# Nanobody design review: BaeB

The target is the probable polyketide biosynthesis zinc-dependent hydrolase BaeB.

Target sequence: MRIRANNPSPMTLTGTNTYVLTSRDDTAAVIVDPGPELAEHRERFLAEVGDRRLAGIVLTHQHADHSEMLGSVADWAPEVPVYAVLDRFARHTPPVADGDRIVFGDDPLDVIEVVATPGHTGDSISLLHDGVLYSGDTILGEGTTIVTHPEGSLGDYLVSLDRLRELYDSGAYARIEPAHGPTIDSPAEVIDHYRDHRRERIAQVRAALEQGATTAAEVCDIVYHDVDPRVRGAAEQIVRAQLSYLGALSPDDA

Starting nanobody, numbered sequentially along the chain: EVQLVESGGRLVRTGGSLRLSCAASGFPFGFWIMGWFRQAPGKEREVVAAIGNFGGSTWHADSVKGRFTISRDNAKNTVYLQMNSLKPEDTAVYYCAAIEGLHPLGLLPDYWGQGTQVTVSS

Modelled complex:
């Protein structure tokens, strides 16, 4: 069940998607990405949990629009395990790693498999459950994922996309439920688009270097036209990730 | 080659209506967030409205909310801005933009059209 946070922003079209997963016998639930610290949002996903046992909370990555609600978790779910890659978010269980299985019910299919998908952040994971990939911010239902340096890695991101495409081709999932935007019913098409977009962006960065640009700021001026000053820093961080991937990030930009 | 071509800008009276169109080519339109921006004389370019890949998610600036409606037709690779109850302060060059992604501090447009002039007279 998808519960979108009511976090309207002049900066985004959509809120963060929280997911409530339920066991086959309908007695247990897991929350994926509890979202921003909004009382209305917490009330809605807890109402969806209802009388079920809350068996766990899973965090796909560290960003505040996914994790901020965990700041109050001792008040609303004090004994519930929190599964995350980063130790500071993990509660009542060790941090998770690639290939870990989160068992939340008695049926053999009441399992969430952790897939490490770094790139957007180093701690990014995707989750496999019941033929669905919960992709966090690795694959979005709207636009494309932002990859910055040093918080992210374009090289890691591309490897993660290849892995998710391979899992799709093997039949591990049929659709993607992203942390932002609508359900993706054509995972291969969207993953291929993400890879093609990155290739095109890399070609633009390479062309800027051939024209004589040497810094992230100079490349940014060529690749991004008329960037709002409020987001210029973010655009430069994206360019730094692209330059790092190409082995062209200068010491002054590192 | 990416092209965004705006059309429909003209002179209209206060309280009038106008529909802008933006024809897109050279990129996989159905995978991009699209937006309308405007720049009045002597002002910074500002976002007016944005629309998600499949048209389900829309956002409108407070200054135009309830008066302007963004929409898209992915079969025609076209984004629209329906402008109602026009005011003199809506006078600006209106730009179509293709947007890479959602950032907490704002939108990151990758590609821009050349603009279409909207003038609202009393």
């Amino acid at each position: 069940m998808r519960i979108r946070a009511n976090n309207p922003s002049p900066m985004t079209l959509t809120g963060t998607n929280t997911y409530v997963l339920t066991s086959r016998d309908d007695t247990a639930a897991v929350i994926v990405d509890p979202g921003p610290e909004l009382a209305e949002h917490r009330e809605r996903f807890l109402a969806e949990v209802g009388d079920r046992r809350l068996a766990g909370i899973v965090l796909t990555h560290q960003h505040a629009d996914h994790s901020e609600m965990l700041g109050s978790v001792a008040d609303w779910a004090p004994e519930v395990p929190v599964y995350a890659v980063l130790d500071r978010f993990a509660r009542h269980t060790p941090p998770v790693a690639d290939g870990d299985r989160i068992v939340f019910g008695d049926d053999p299919l009441d399992v969430i498999e952790v897939v490490a998908t770094p790139g957007h952040t180093g701690d990014s994971i995707s989750l496999l459950h019941d033929g669905v990939l919960y992709s966090g911010d690795t694959i979005l239902g709207e636009g494309t994922t932002i990859v910055t340096h040093p918080e992210g890695s374009l090289g890691d991101y591309l490897v993660s996309l290849d892995r998710l495409r391979e899992l799709y081709d093997s039949g591990a999932y049929a659709r993607i439920e992203p942390a932002h935007g609508p359900t993706i019913d054509s995972p291969a098409e969207v993953i291929d688009h993400y890879r093609d977009h990155r290739r095109e962006r890399i070609a633009q960065v390479r062309a800027a270097l051939e024209q004589g640009a040497t810094t992230a700021a100079e490349v940014c001026d060529i690749v991004y036209h008329d960037v709002d000053p409020r987001v210029r820093g973010a655009a430069e961080q994206i360019v730094r990730a692209q330059l790092s991937y190409l082995g062209a990030l200068s010491p002054d930009d590192a | 080659e990416v092209q965004l071509v705006e059309s429909g800008g003209r002179l209209v009276r206060t309280g009038g209506s106008l529909r802008l169109s933006c024809a897109a080519s050279g990129f996989p339109f159905g995978f991009w967030i699209m937006g309308w921006f405007r720049q009045a004389p002597g002002k910074e370019r500002e976002v007016v409205a944005a629309i998600g890949n499949f048209g389900g998610s829309t956002w409108h600036a407070d200054s135009v909310k309830g008066r302007f409606t963004i929409s898209r037709d992915n079969a025609k690779n076209t984004v629209y801005l329906q402008m109602n109850s026009l005011k003199p302060e809506d006078t600006a060059v209106y730009y179509c933009a293709a947007i890479e992604g959602l950032h907490p501090l704002g939108l990151l447009p990758d590609y821009w059209g050349q603009g279409t002039q909207v003038t609202v007279s009393s």

All structures and binding outcomes here are computed predictions, not measurements.

## CDR1 and the edges of the interface

The first variant pairs G52Q in CDR2 with Y111F in CDR3, and the result is a large predicted loss. In the starting design, binder Gly52 only grazes target Leu13 and Glu142, while binder Tyr111 hydrogen-bonds to target Gln204. The variant has no reliable modelled pose. Glutamine may crowd a space suited to glycine, and phenylalanine lacks the hydrogen-bonding hydroxyl, but the two effects cannot be separated.

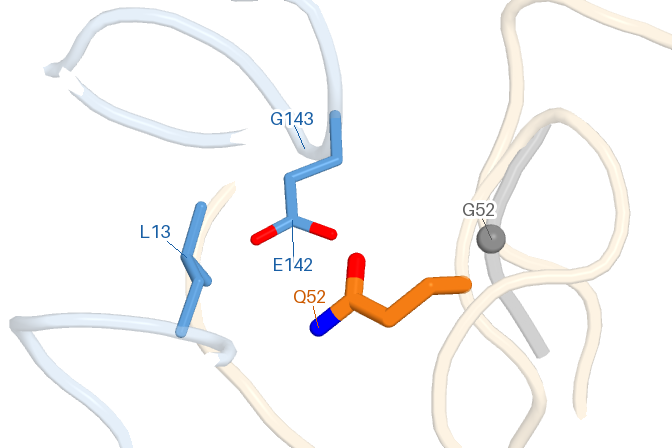
G52Q near target Leu13, Glu142 and Gly143, with the old side chain in gray, the new one in orange and target residues in blue. Each close-up shows one of several predicted models, with close polar atoms joined by dashes; the description keeps to bonds found in a majority of the models.

W32Y, in CDR1, leaves predicted binding about the same. The tryptophan rests against target His197, whereas tyrosine reaches both His193 and His197, and binder Asp110 adds a hydrogen bond to His197. Either aromatic ring seems adequate along this helix, and Trp32 stays.

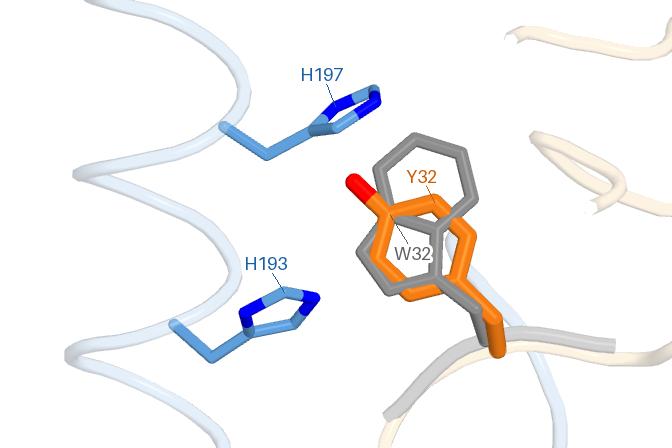
W32Y beside target His193 and His197.

With F31Y, the nanobody is expected to be a weaker binder. Its Phe31 lies against Glu189, Val190 and His193 on a target helix, and the tyrosine variant cannot be placed with confidence. The added hydroxyl may lack either room or a polar partner.

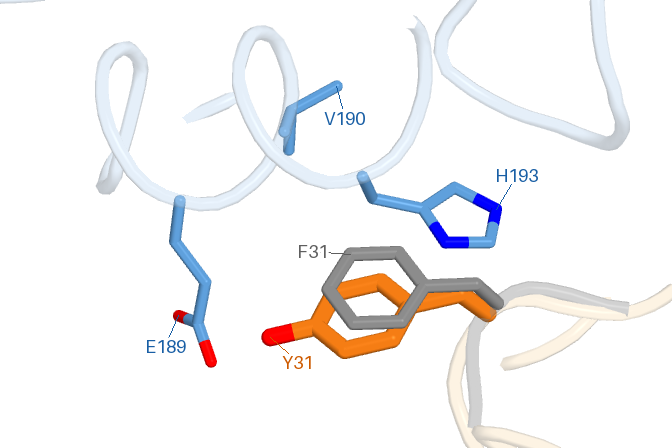
F31Y laid onto the earlier design's pose, with target Glu189, Val190 and His193.

## CDR3 against the target helices

H103D gives a predicted loss. Binder His103 sits against target Ile146 and Ala234, both nonpolar. No dependable pose emerges for aspartate, but a short, charged side chain would plausibly pay to shed its water here and get little in return.

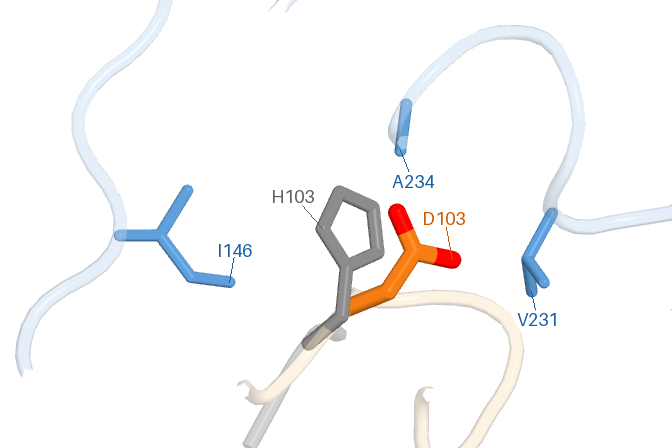
H103D with target Ile146, Val231 and Ala234.

The L108Q variant is expected to bind more weakly. Binder Leu108 covers target Val231 and Ala235, and with glutamine the binding geometry becomes uncertain. A polar amide is probably a poor match for this hydrophobic patch.

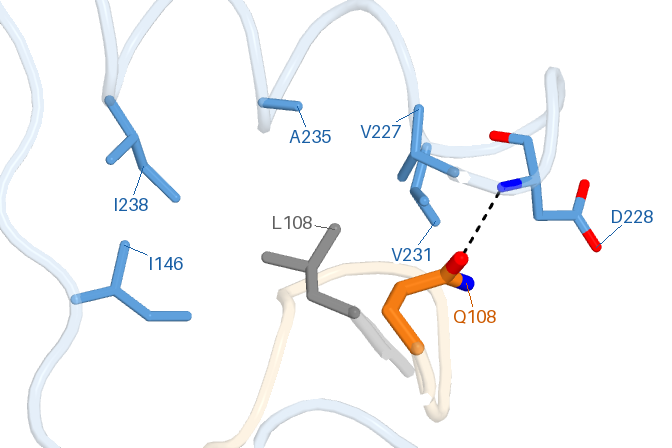
L108Q among target Ile146, Val231, Ala235 and Ile238.

E100N brings a large predicted loss. Binder Glu100 forms a salt bridge with target Arg201, hydrogen-bonds to Tyr224 and leans on His197, while its backbone hydrogen-bonds to Thr144. The variant yields no trustworthy pose. Asparagine is neutral and shorter, so it cannot keep the salt bridge and may fall short of Tyr224.

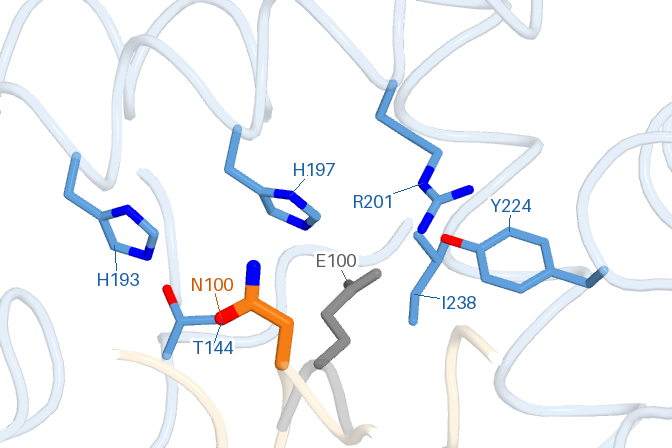
E100N with target Thr144, His197, Arg201 and Tyr224.

## The aromatic contacts of CDR1 and CDR2

For F31L, the prediction is a loss. Leucine keeps the position hydrophobic, yet the variant has no well-defined pose to set beside Phe31's contacts with target Glu189, Val190 and His193. Together with F31Y, this suggests that the helix prefers a flat ring without a polar tip.

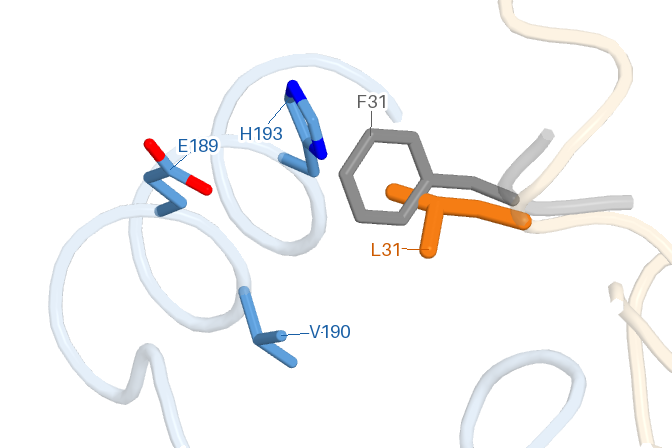
F31L beside target Glu189, Val190 and His193.

W59I, in CDR2, is expected to make a much weaker binder. Binder Trp59 lies against target Pro10, a common pairing of aromatic and proline rings. The isoleucine variant cannot be positioned reliably, perhaps because it lacks that broad face.

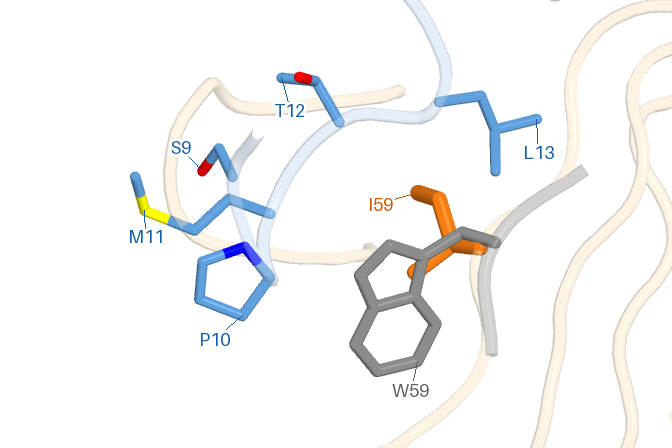
W59I laid onto the earlier design's pose, with the target loop from Ser9 to Leu13.

## CDR3 between the Pro10 loop and the Val231 patch

Combining L107P and L108I in CDR3 produces a predicted gain. Binder Leu107 only brushes target Val231, whereas Pro107 settles against target Pro10. Binder Ile108 keeps leucine's contacts with target Val231 and Ala235 and extends them to Tyr224, Ala234 and Ile238. Nearby, binder Leu102 trades target Thr12 for Pro10 and Leu13. Fuller hydrophobic packing and a stiffer loop may both help, though neither mutation is tested alone. Both carry forward in the best design so far.

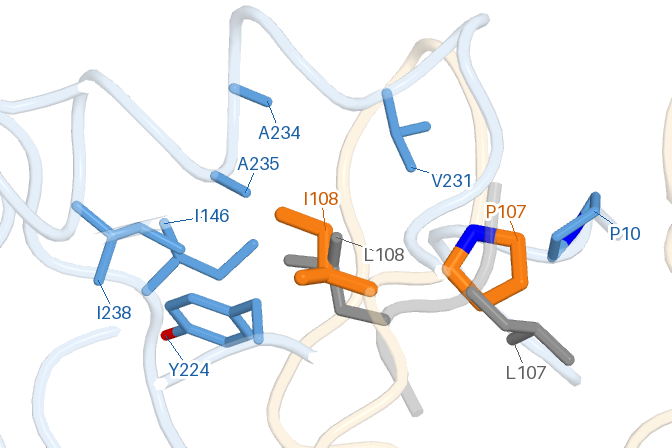
L107P and L108I with target Pro10, Tyr224, Val231, Ala234, Ala235 and Ile238.

Adding A50W in CDR2 and L102Y in CDR3 to that design causes a large predicted loss. Binder Trp50 presses on target Leu13, which alanine hardly reaches, and Tyr102 meets target Pro10, Met11 and Leu13 just as leucine does. Elsewhere, binder Arg45 gains packing on target Asp226, but binder Ser57 leaves Leu13, Pro107 leaves Pro10, and Trp112 loses its hydrogen bond to the Asp226 backbone. Extra bulk from either mutation may push these neighbours out of place.

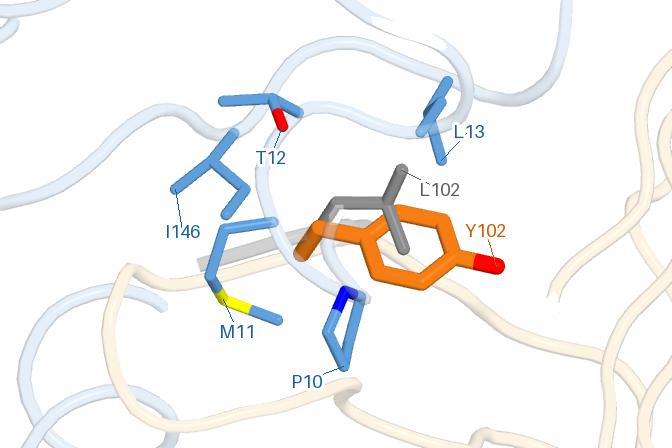
L102Y with target Pro10, Met11, Thr12, Leu13 and Ile146.

Predicted binding is essentially unchanged by L105V. Binder Leu105 skims target Arg230 and Val231, and valine sits more closely against Val231. That contact brings no evident advantage, so Leu105 remains.

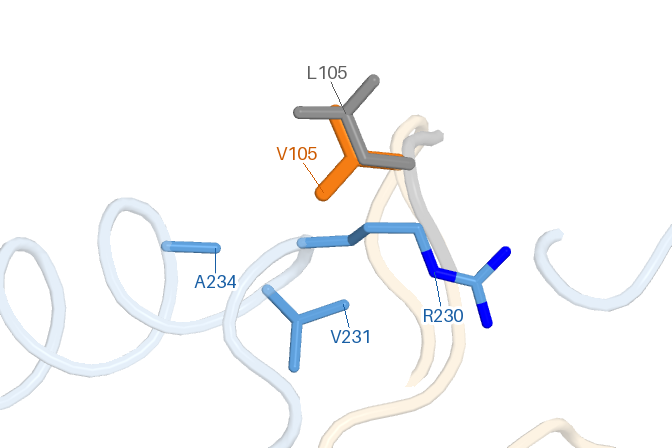
L105V near target Arg230, Val231 and Ala234.

With P109V, the nanobody is expected to be a much stronger binder, and this becomes the best design so far. Proline and valine both make only glancing contact with target Tyr224, so local packing does not explain the result. In the binder framework, Arg45 picks up a salt bridge to target Asp226, also seen in the starting design, and a hydrogen bond to its backbone. Binder Ile108 meanwhile lets go of target Ala234. Removing proline's backbone constraint may allow CDR3 and the framework to seat better.

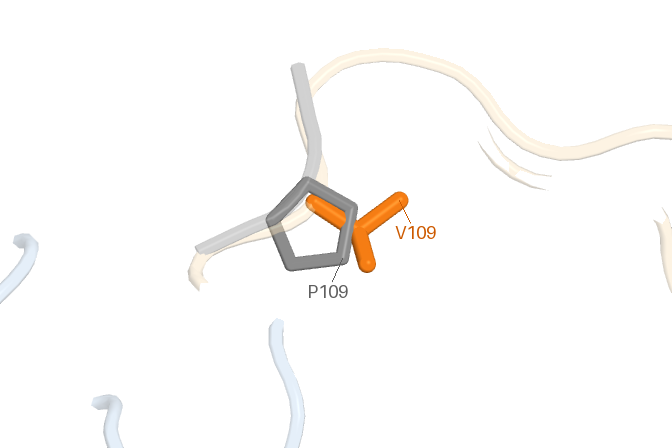
P109V, with no target residue close enough to be drawn.

G106M results in a predicted loss. Binder Gly106 scarcely meets target Val231, while methionine spreads over Asp228, Arg230 and Val231. Binder Glu44 also gains a salt bridge to target Arg230, and Glu100 a hydrogen bond to target His197. However, binder Arg45 loses its hydrogen bond to the Asp226 backbone, and His103 shifts from target Ala234 to Val231. The loop shape that glycine permits may matter more than the added contacts.

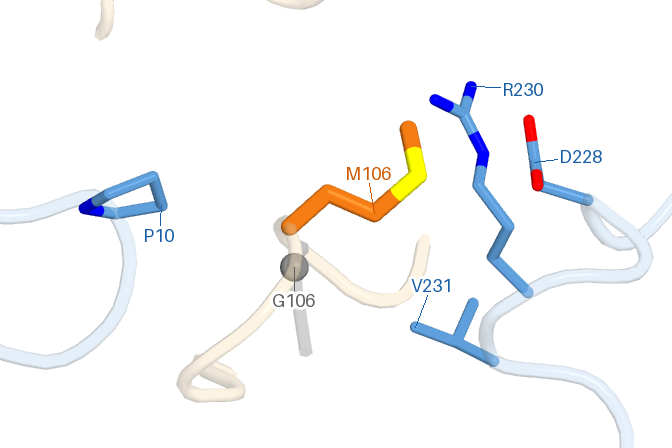
G106M with target Pro10, Asp228, Arg230 and Val231.

## CDR2 and CDR1 around Glu142 and His193

F54D, in CDR2, yields a predicted gain and joins the best design so far. Binder Phe54 has only marginal contact with target Gly141 and Pro182. Aspartate lies near target Glu142, a pairing of like charges that should be unfavorable, so the local contacts do not account for the gain. Removing a little-used hydrophobic ring may help, as may a new hydrogen bond from the backbone of binder Leu105 to target Arg230.

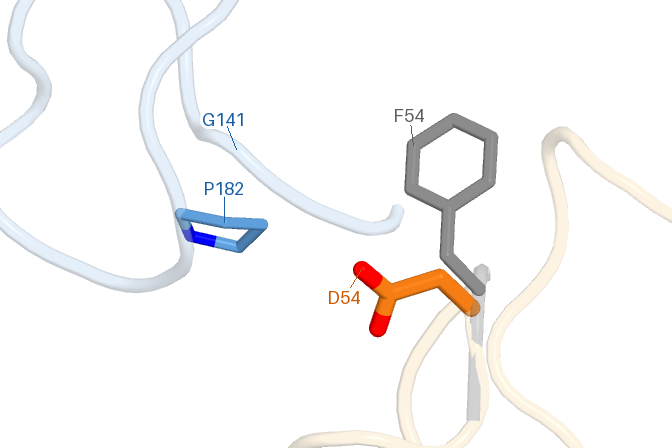
F54D near target Gly141 and Pro182.

The variant carrying F31Q and W59S is expected to be a weaker binder. Binder Gln31 keeps target His193 but gives up Glu189 and Val190. Binder Trp59 by now spans target Pro8, Ser9, Pro10 and Leu13, of which serine retains only Leu13. Binder Arg45 also loses its salt bridges to target Asp226 and Asp228 and its hydrogen bond to the Asp226 backbone. Reduced aromatic packing fits the earlier results at both positions, though each mutation's share is unknown.

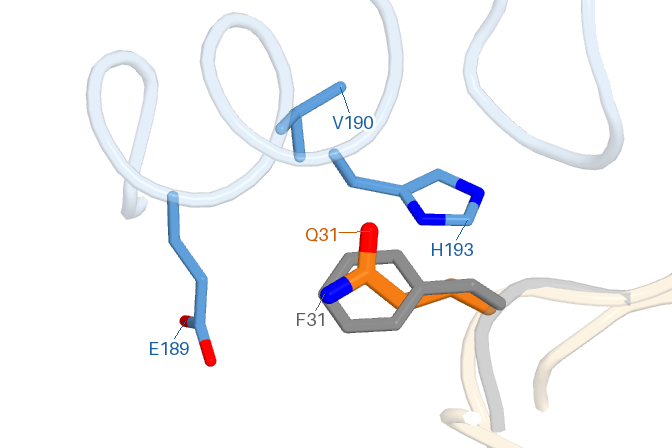
F31Q beside target Glu189, Val190 and His193.

N53K leads to a large predicted loss. Binder Asn53 rests on target Glu142 and hydrogen-bonds to the backbone of Gly143. Lysine still touches Glu142 but bonds to the Gly141 backbone instead. Binder Glu100 loses its backbone-to-backbone hydrogen bond with target Thr144, and Arg45 its bond to the Asp226 backbone. Although a positive charge looks attractive beside Glu142, the longer side chain probably disturbs the alignment along this loop.

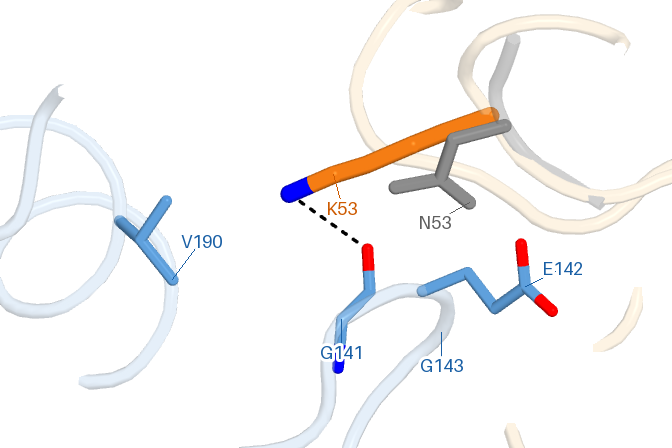
N53K with target Gly141, Glu142, Gly143 and Val190.

P28T, in CDR1, makes no appreciable difference to predicted binding and is not kept. Binder Pro28 lies at the fringe of target His193, and threonine has no consistent target contact, which suggests a peripheral position.

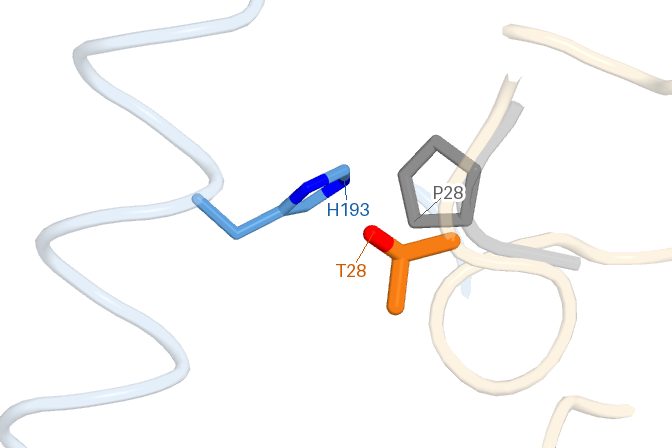
P28T near target His193.

## The interface as a whole

The best design overall carries F54D, L107P, L108I and P109V. It has a confidently modelled interface and is expected to be a much stronger binder than the starting nanobody.

Final sequence: EVQLVESGGRLVRTGGSLRLSCAASGFPFGFWIMGWFRQAPGKEREVVAAIGNDGGSTWHADSVKGRFTISRDNAKNTVYLQMNSLKPEDTAVYYCAAIEGLHPLGPIVDYWGQGTQVTVSS

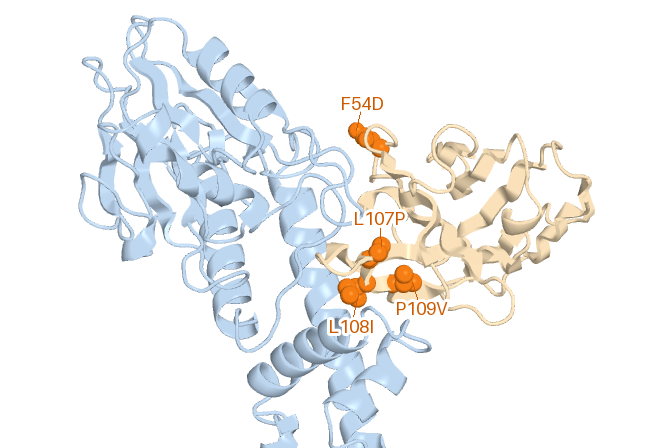
The final complex, with the target in pale blue, the binder in pale orange and the side chains that differ from the start as orange spheres.

The predictions favor a binder with well-placed polar anchors. In CDR3, Glu100 offers a long acidic side chain to target Arg201 and Tyr224 while its backbone pairs with Thr144, and binder Asp110 also bridges to Arg201. In CDR2, the short amide of Asn53 suits the backbone of target Gly143. Framework Arg45 supplies a positive charge for target Asp226 and Asp228, although no variant tests it directly.

Around those anchors, the predictions favor aromatic and hydrophobic packing: phenylalanine at binder position 31 and tryptophan or tyrosine at 32 against the target's His193 and His197 helix, and tryptophan at 59 over its Pro10 loop. CDR3 does best with His103 against target Ala234, glycine at 106, the Pro107 and Ile108 pair reaching Pro10 and the Val231 patch, and valine in place of proline at 109. Aspartate is preferred to phenylalanine at 54 for unclear reasons, while positions 28 and 105 tolerate the mutations tried.

The predictions argue against aspartate at 103 or glutamine at 108 facing nonpolar surfaces, against a shorter neutral residue at 100 or lysine at 53, and against replacing Phe31 or Trp59. Added bulk is disfavored at 106 and suspect at 50, 52 and 102, where the evidence comes only from paired mutations, as it does for removing the Tyr111 hydroxyl. New contacts appear to be worth little when they displace existing hydrogen bonds to the target's backbone.